Designing a minibinder against a sigma 54 modulation protein

The target was the sigma 54 modulation protein / S30EA ribosomal protein from Planctomycetota, possibly a single domain of it.

Target sequence: MAISVHARGIRMTESLKSWVETKLESAVSRLGHRGQSVRVLLFDENGPNRGGEDKACRVVVRMARNETLVVEDKDVHIHALVDRVCDRIALAIDRRAERRRAHR

Starting binder sequence: MEVYEYELGKNAGFKFSYVIREDLSEETLRKLRADVMELLSKVPNSSEIDVRIDPEFGFLDVYYGEGVKKYRDEIVKEVREIIKRREEEDAQ

A model of the two together, with the target as the first chain:
Amino acid sequence: MAISVHARGIRMTESLKSWVETKLESAVSRLGHRGQSVRVLLFDENGPNRGGEDKACRVVVRMARNETLVVEDKDVHIHALVDRVCDRIALAIDRRAERRRAHR
Amino acid sequence: MEVYEYELGKNAGFKFSYVIREDLSEETLRKLRADVMELLSKVPNSSEIDVRIDPEFGFLDVYYGEGVKKYRDEIVKEVREIIKRREEEDAQ
Repeated sequence: MAISVHARGIRMTESLKSWVETKLESAVSRLGHRGQSVRVLLFDENGPNRGGEDKACRVVVRMARNETLVVEDKDVHIHALVDRVCDRIALAIDRRAERRRAHR
Repeated sequence: MEVYEYELGKNAGFKFSYVIREDLSEETLRKLRADVMELLSKVPNSSEIDVRIDPEFGFLDVYYGEGVKKYRDEIVKEVREIIKRREEEDAQ
């Protein structure tokens, strides 16, 4: 499963990129072969009002059967942000797997 | 086409996002932006609205403040139709 990490308006050091890739790999590991791609964008969030949060993380997970999972969150602290997004991704993956088994 | 809505946090306003094709031509992207901006200029309190298009990541984001919130459902519907039309034109 391919994982790509991009940044806009945020400095992406090799250390940060490697850490993000590791966290994302862990978060999506339970997809196995159902996962097709993961794209991560870290960016500086600017709305019409200068909101309280400085950084945002958007993750798009493409899965089998043209399913797409999108998680986005915002925080002033980049590492806490990525941790929280990864937790939400893992939970969303589990919920989708449970729904697929339960839906008929 | 899917619409994803995100609350930006307290005091930060609101956002909804569309996943758009990543292979749209520059001409189509310009027309898409123009159509969306024209639509939004008609919304009361339009100064509280900001639009960003990320062609590399395939997103169109609409940021809006509290004064626009009551028009949200109509805006979401209308922007969706604009995106659909422009993407179909670029299917050639």

All structures and binding outcomes described here were computed, not measured.

Design 1. D61E was expected to be a weaker binder than the starting design. Binder D61, on the fourth strand, had formed a salt bridge with target R58. With glutamate there, the complex could not be modelled with confidence, so no new contacts could be assigned. Glutamate keeps the negative charge but is one methylene longer, which suggests that the site depended on where the charge sat. The starting design remained the current lead.

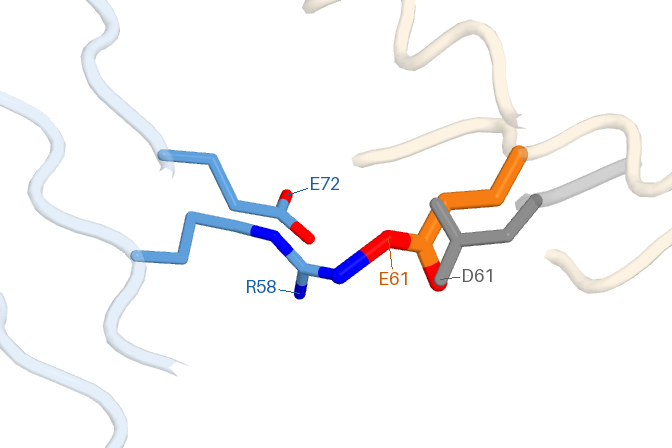
Binder mutation D61E near target R58 and E72, with the old side chain in gray, the new one in orange and target residues in blue. Only one of the repeated predictions is pictured each time, with dashes for its possible hydrogen bonds; the text goes by what most predictions agree on, which may be fewer bonds.

Design 2. With E2D/N11S, predicted binding was about the same as for the current lead. Both binder positions lay in loops. Residue 2 only grazed target T68, whether glutamate or aspartate, and neither asparagine nor serine at 11 made a lasting contact. These conservative swaps probably had little to disturb, and neither was kept.

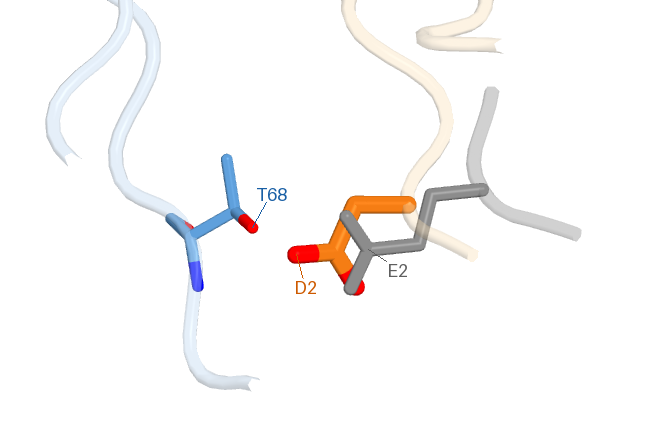
Binder mutation E2D beside target T68.

Design 3. L8R was expected to be neither a stronger nor a weaker binder. The binder's loop leucine had brushed target E45 and K74, whereas the arginine hydrogen-bonded to target N46 and packed against K74. Binder E2 also settled against target T68, and binder Y6 gained a hydrogen bond to target E72. Exposed polar contacts must compete with water, which may be why the additions brought no clear benefit. Leucine was retained.

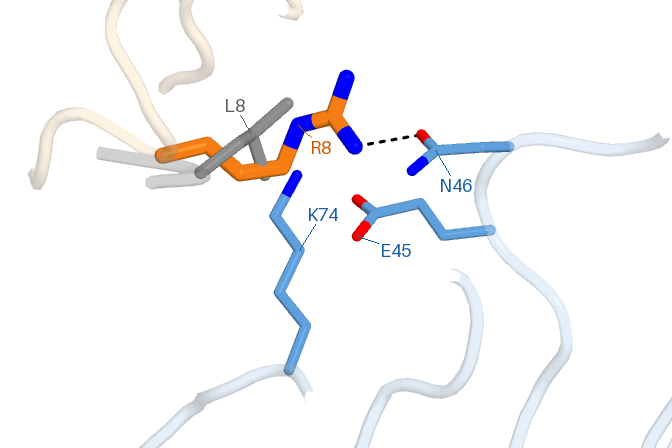
Binder mutation L8R with target E45, N46 and K74.

Design 4. A12V left the expected binding strength essentially unchanged. Alanine in this binder loop had only skimmed target K74, and the larger valine did no more. A backbone hydrogen bond appeared between binder L8 and target K74, but the extra methyl groups apparently found no surface to bury. The current lead stayed as it was.

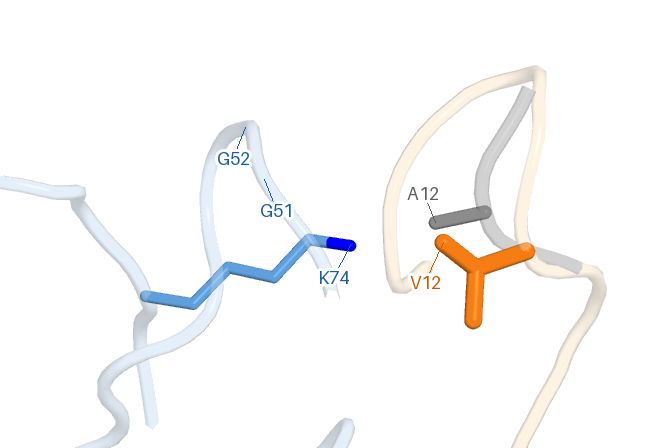
Binder mutation A12V near target G51, G52 and K74.

Design 5. V19M was expected to be a stronger binder. On the binder's second strand, valine had made only glancing contact with target R62, while methionine packed against target T68. A long, flexible, nonpolar side chain can reach surface that a short branched one cannot, and this may account for the gain. The V19M design became the current lead.

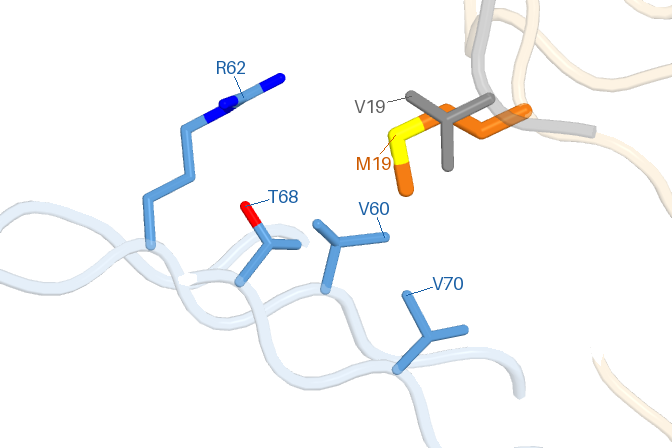
Binder mutation V19M with target V60, R62, T68 and V70.

Design 6. D61E, now made on the V19M background, was expected to be a far weaker binder. The current lead had the salt bridge from binder D61 to target R58, and the glutamate version again gave no reliable placement on the target. Seeing this on two backgrounds strengthened the inference that charge alone was not enough, and that aspartate's shorter reach mattered. The mutation was discarded.

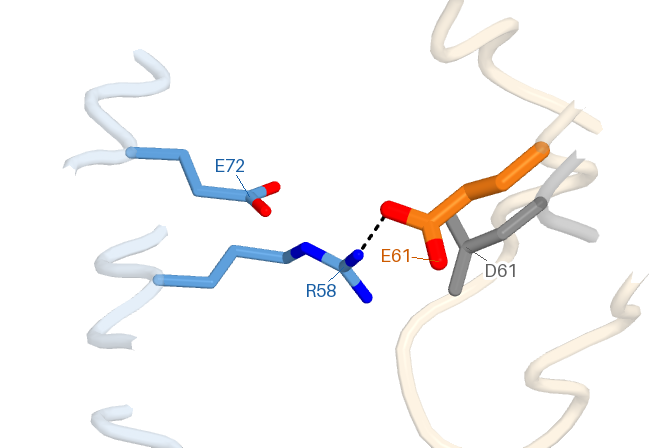
Binder mutation D61E beside target R58 and E72.

Design 7. The pair Y6R/F57I gave a design expected to be a stronger binder. On the binder's first strand, Y6 had packed against target V70 and E72 and hydrogen-bonded to E72. Arginine instead formed salt bridges with target E45 and E72, a natural match for two acidic side chains. In a binder loop, F57 had lain against target H6, R39, V40, L41 and R58, and the smaller isoleucine kept all of these but H6. Elsewhere, binder S17 gained a hydrogen bond to target R58, and binder D54 packed against target L41. Less favorably, binder E56 lost its salt bridge to target R8, and binder R52 came near that same positive residue. The new charge pairing is a plausible source of the gain, but neither mutation was tested alone. Both joined V19M in the current lead.

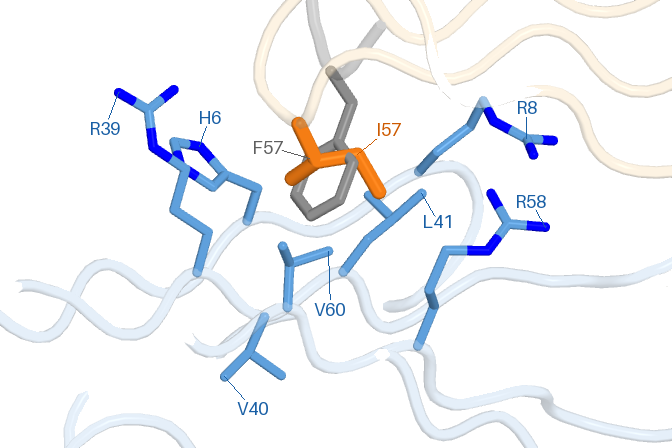
Binder mutation F57I with target H6, R8, R39, V40, L41, R58 and V60.

Design 8. S17M was expected to bind about as well as the current lead. Serine on the binder's second strand had hydrogen-bonded to target R58, and methionine packed against that residue instead. Arginine offers both a polar tip and a hydrocarbon stem, so one kind of contact may simply have replaced the other. Serine stayed.

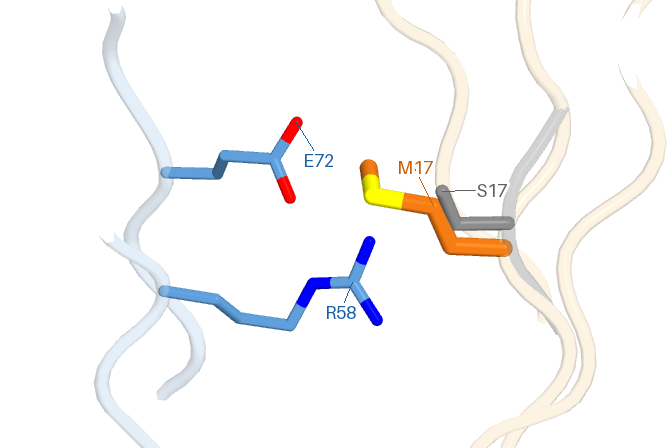
Binder mutation S17M with target R58 and E72.

Design 9. Y63L produced what was expected to be a weaker binder. Y63, on the binder's fourth strand, had both packed against target E45 and hydrogen-bonded to it. Leucine did neither and made only marginal contact with target R50. It is shorter and cannot donate a side-chain hydrogen bond, so it probably suited this polar target loop poorly. The swap could not separate the value of the ring from that of the hydroxyl, and tyrosine was kept.

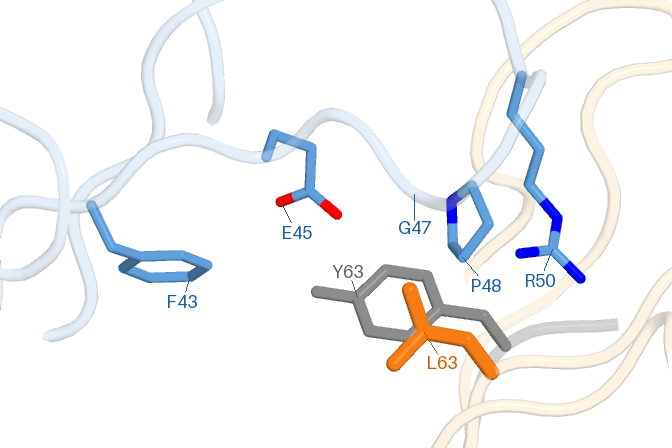
Binder mutation Y63L near target F43, E45, G47, P48 and R50.

Design 10. With D54Y, the design was expected to be a stronger binder. Aspartate on the binder's third strand had formed a salt bridge with target R8 and packed against target L41. Tyrosine packed against R8, L41 and F43, and a broad ring plausibly suited this largely nonpolar patch better than a small charged group. Target R8 still had an acidic partner, because binder E56 recovered its salt bridge, and the like-charge approach of binder R52 to R8 disappeared. Binder M19 no longer packed against target T68, so that contact was apparently dispensable here. D54Y was added to the current lead.

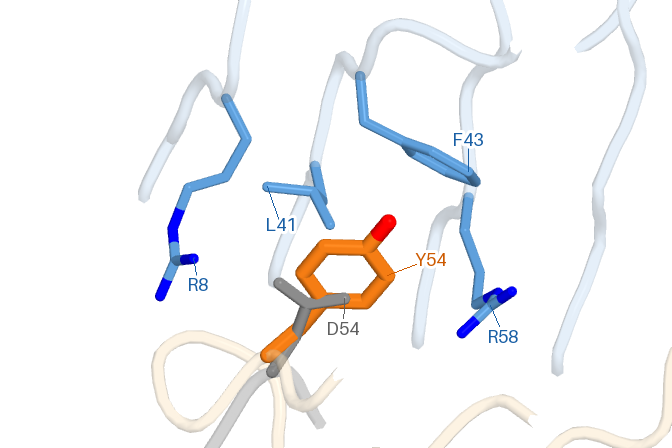
Binder mutation D54Y with target R8, L41, F43 and R58.

Design 11. F59L was expected to be a much weaker binder. F59, on the binder's fourth strand, had spanned target R58, V60 and V70, but leucine reached only V60. The binder shifted on the target, and its I57 gained packing against target V40 and V60. Binder R6 moved away from the like charge of target K74, but both R6 and binder K15 lost their salt bridges to target E45. The large ring probably helped fix the binder's position, so that shrinking it affected contacts some distance away. Phenylalanine was retained.

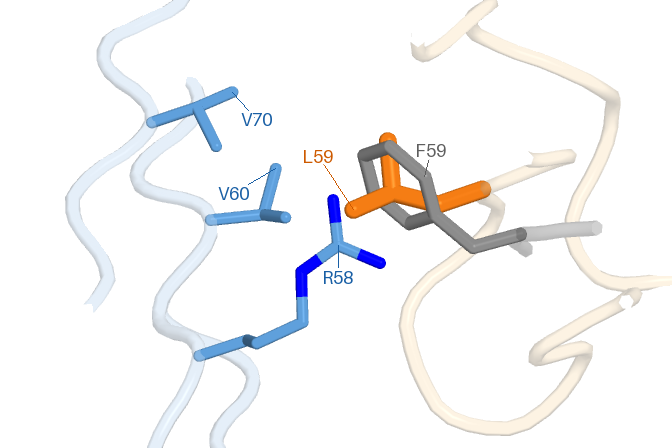
Binder mutation F59L with target R58, V60 and V70.

Design 12. For N11G/S17M, the expected binding strength hardly moved. Binder loop position 11 made no persistent contact as asparagine or glycine, and position 17 again traded a hydrogen bond with target R58 for packing against it. Binder M19 returned to target T68, and binder R52 hydrogen-bonded to the backbone of target E45. These extra contacts brought no evident advantage, and the current lead was unchanged.

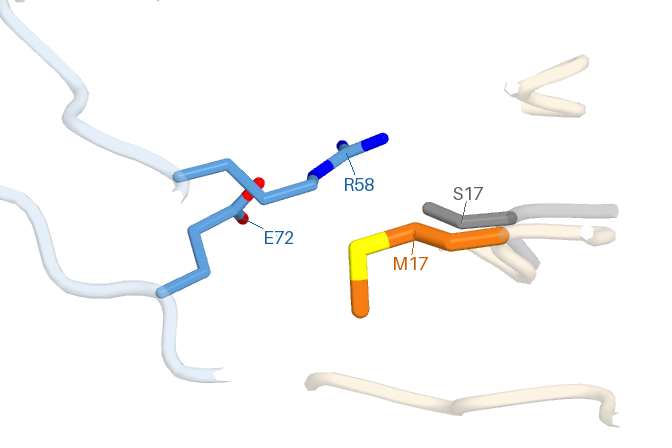
Binder mutation S17M beside target R58 and E72.

Design 13. S17M alone, on the lead that now carried Y54, was expected to be an equally strong binder, or nearly so. Methionine once more lay against target R58 where serine had hydrogen-bonded to it. The agreement with design 8 suggested that either interaction would serve, whether the binder had aspartate or tyrosine at 54. The mutation was not adopted.

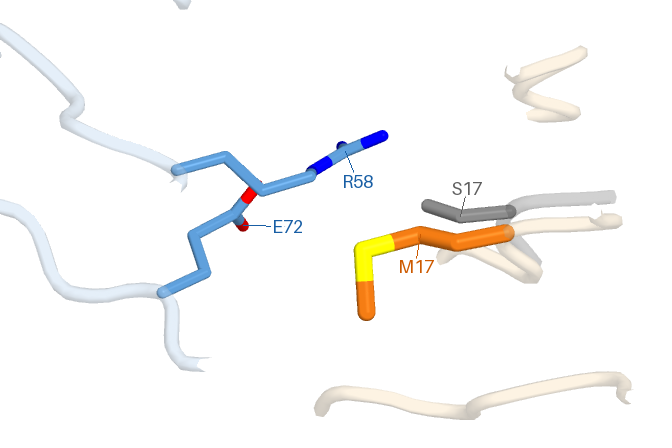
Binder mutation S17M shown with target R58 and E72.

Design 14. S17M/I53L made no appreciable difference to predicted binding. Binder position 17 made the same exchange at target R58. On the binder's third strand, I53 had scarcely met target R8, whereas L53 was linked to it by a backbone hydrogen bond. Binder M19 packed against target T68, while binder R52 lost a hydrogen bond to the backbone of target D44. The small gains and losses may have cancelled, and neither mutation was carried forward.

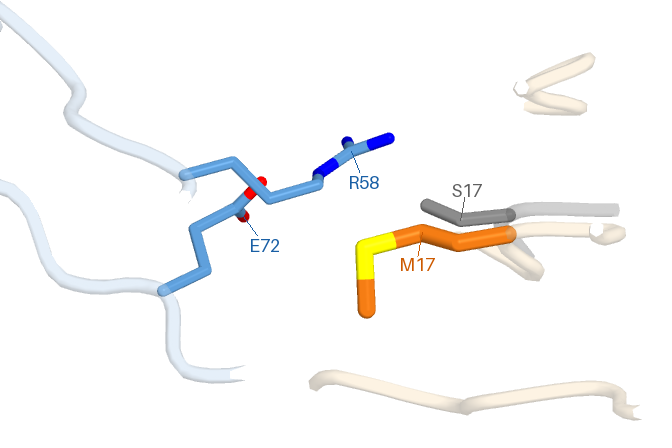
Binder mutation S17M near target R58 and E72.

Design 15. N11G by itself was expected to be no stronger or weaker a binder than the current lead. Neither side of the swap gave this binder loop position a stable contact with the target. Together with the earlier serine variant, this suggested that the position tolerated small residues and contributed little to recognition. Asparagine remained.

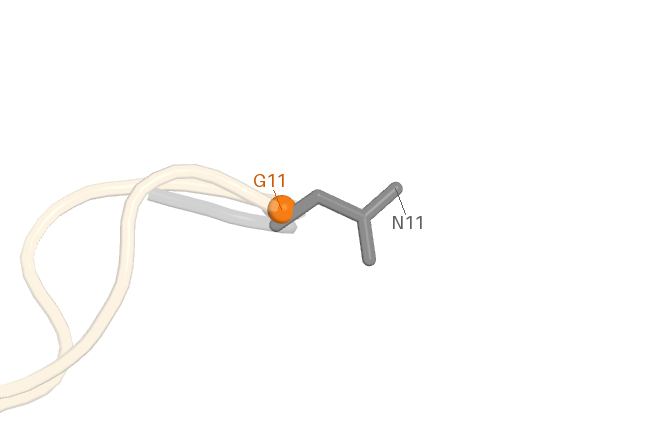
Binder mutation N11G, with no target residue close enough to be drawn.

Design 16. Predicted binding was much the same after R21K. This binder loop residue had no sustained contact with the target as arginine or as lysine. The swap preserved both the positive charge and a long side chain, so it probably changed little that the target could sense. The current lead was kept.

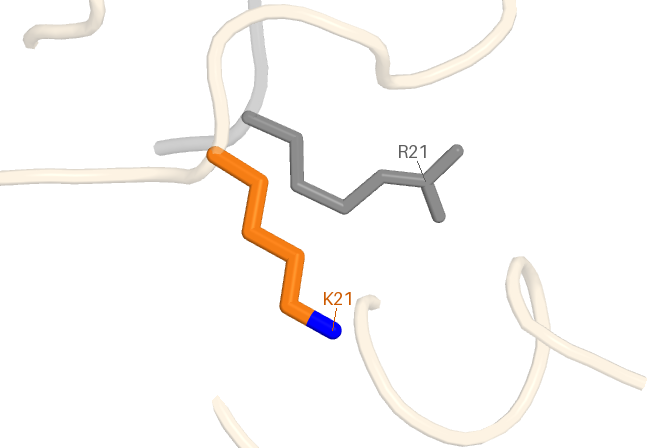
Binder mutation R21K, with no target residue near enough to be shown.

Design 17. E22D/D61V was expected to be a far weaker binder. In its binder loop, aspartate at 22 preserved the packing and salt bridge that glutamate had made with target R39. Valine at 61, however, lost the salt bridge to target R58 and was left with only a faint contact there. Binder R6 gained a hydrogen bond to the backbone of target E72 and drew away from target K74, but lost its salt bridge to target E45. D61V was the likelier cause, since it removed a charge pair at an already sensitive position, although it was not tested alone. Neither mutation was kept.

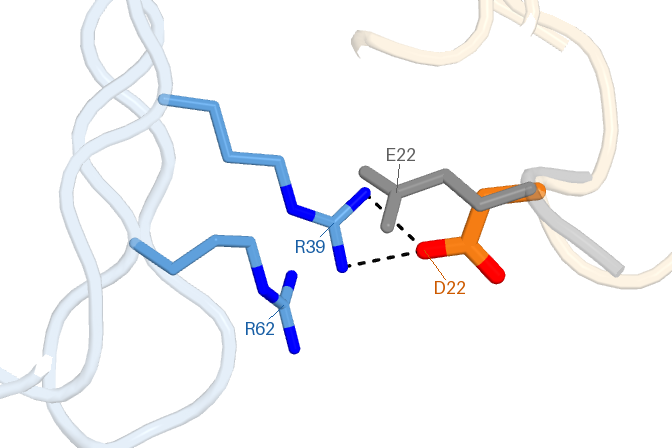
Binder mutation E22D with target R39 and R62.

The best design overall was design 10, which carried Y6R/V19M/D54Y/F57I. It was expected to be a far stronger binder than the starting design, and its interface was modelled with confidence.

Final binder sequence: MEVYERELGKNAGFKFSYMIREDLSEETLRKLRADVMELLSKVPNSSEIDVRIYPEIGFLDVYYGEGVKKYRDEIVKEVREIIKRREEEDAQ

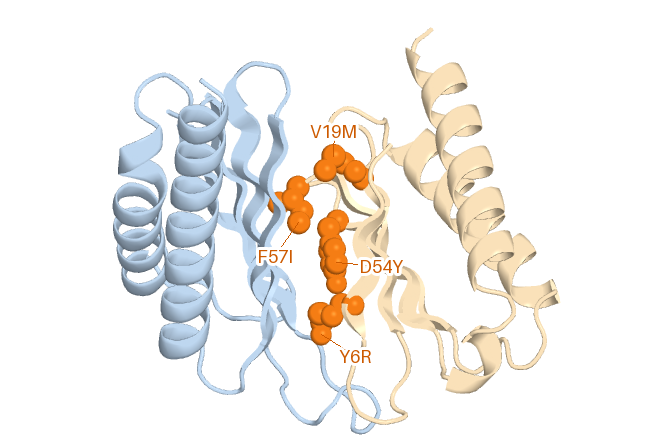
The whole final complex, with the target in pale blue, the binder in pale orange and side chains that differ from the start as orange spheres.

The predictions favored a binder that covered the nonpolar patches on the target's strands and paired with the charges around them. Aromatic rings suited two of these patches, with binder F59 over target R58, V60 and V70, and binder Y54 over target R8, L41 and F43. Binder I57 added packing against target R39, L41 and R58, and binder Y4 against target V70. Methionine was preferred to valine at binder position 19, although its contact with target T68 came and went.

Among the polar contacts, the predictions favored aspartate at binder position 61 to meet target R58, and tyrosine at 63 to meet target E45. Positive side chains at binder positions 6 and 15 paired with target E45 and E72, though the benefit of R6 was never separated from that of I57. Acidic binder residues 22, 50 and 56 met target R39, R50 and R8, respectively. Binder position 17 accepted serine or methionine, and the mutations tried at 2, 8, 11, 12, 21 and 53 made little predicted difference. The changes to avoid, according to the predictions, were replacing binder F59 or Y63 with leucine, lengthening D61 to glutamate and, probably, removing its charge.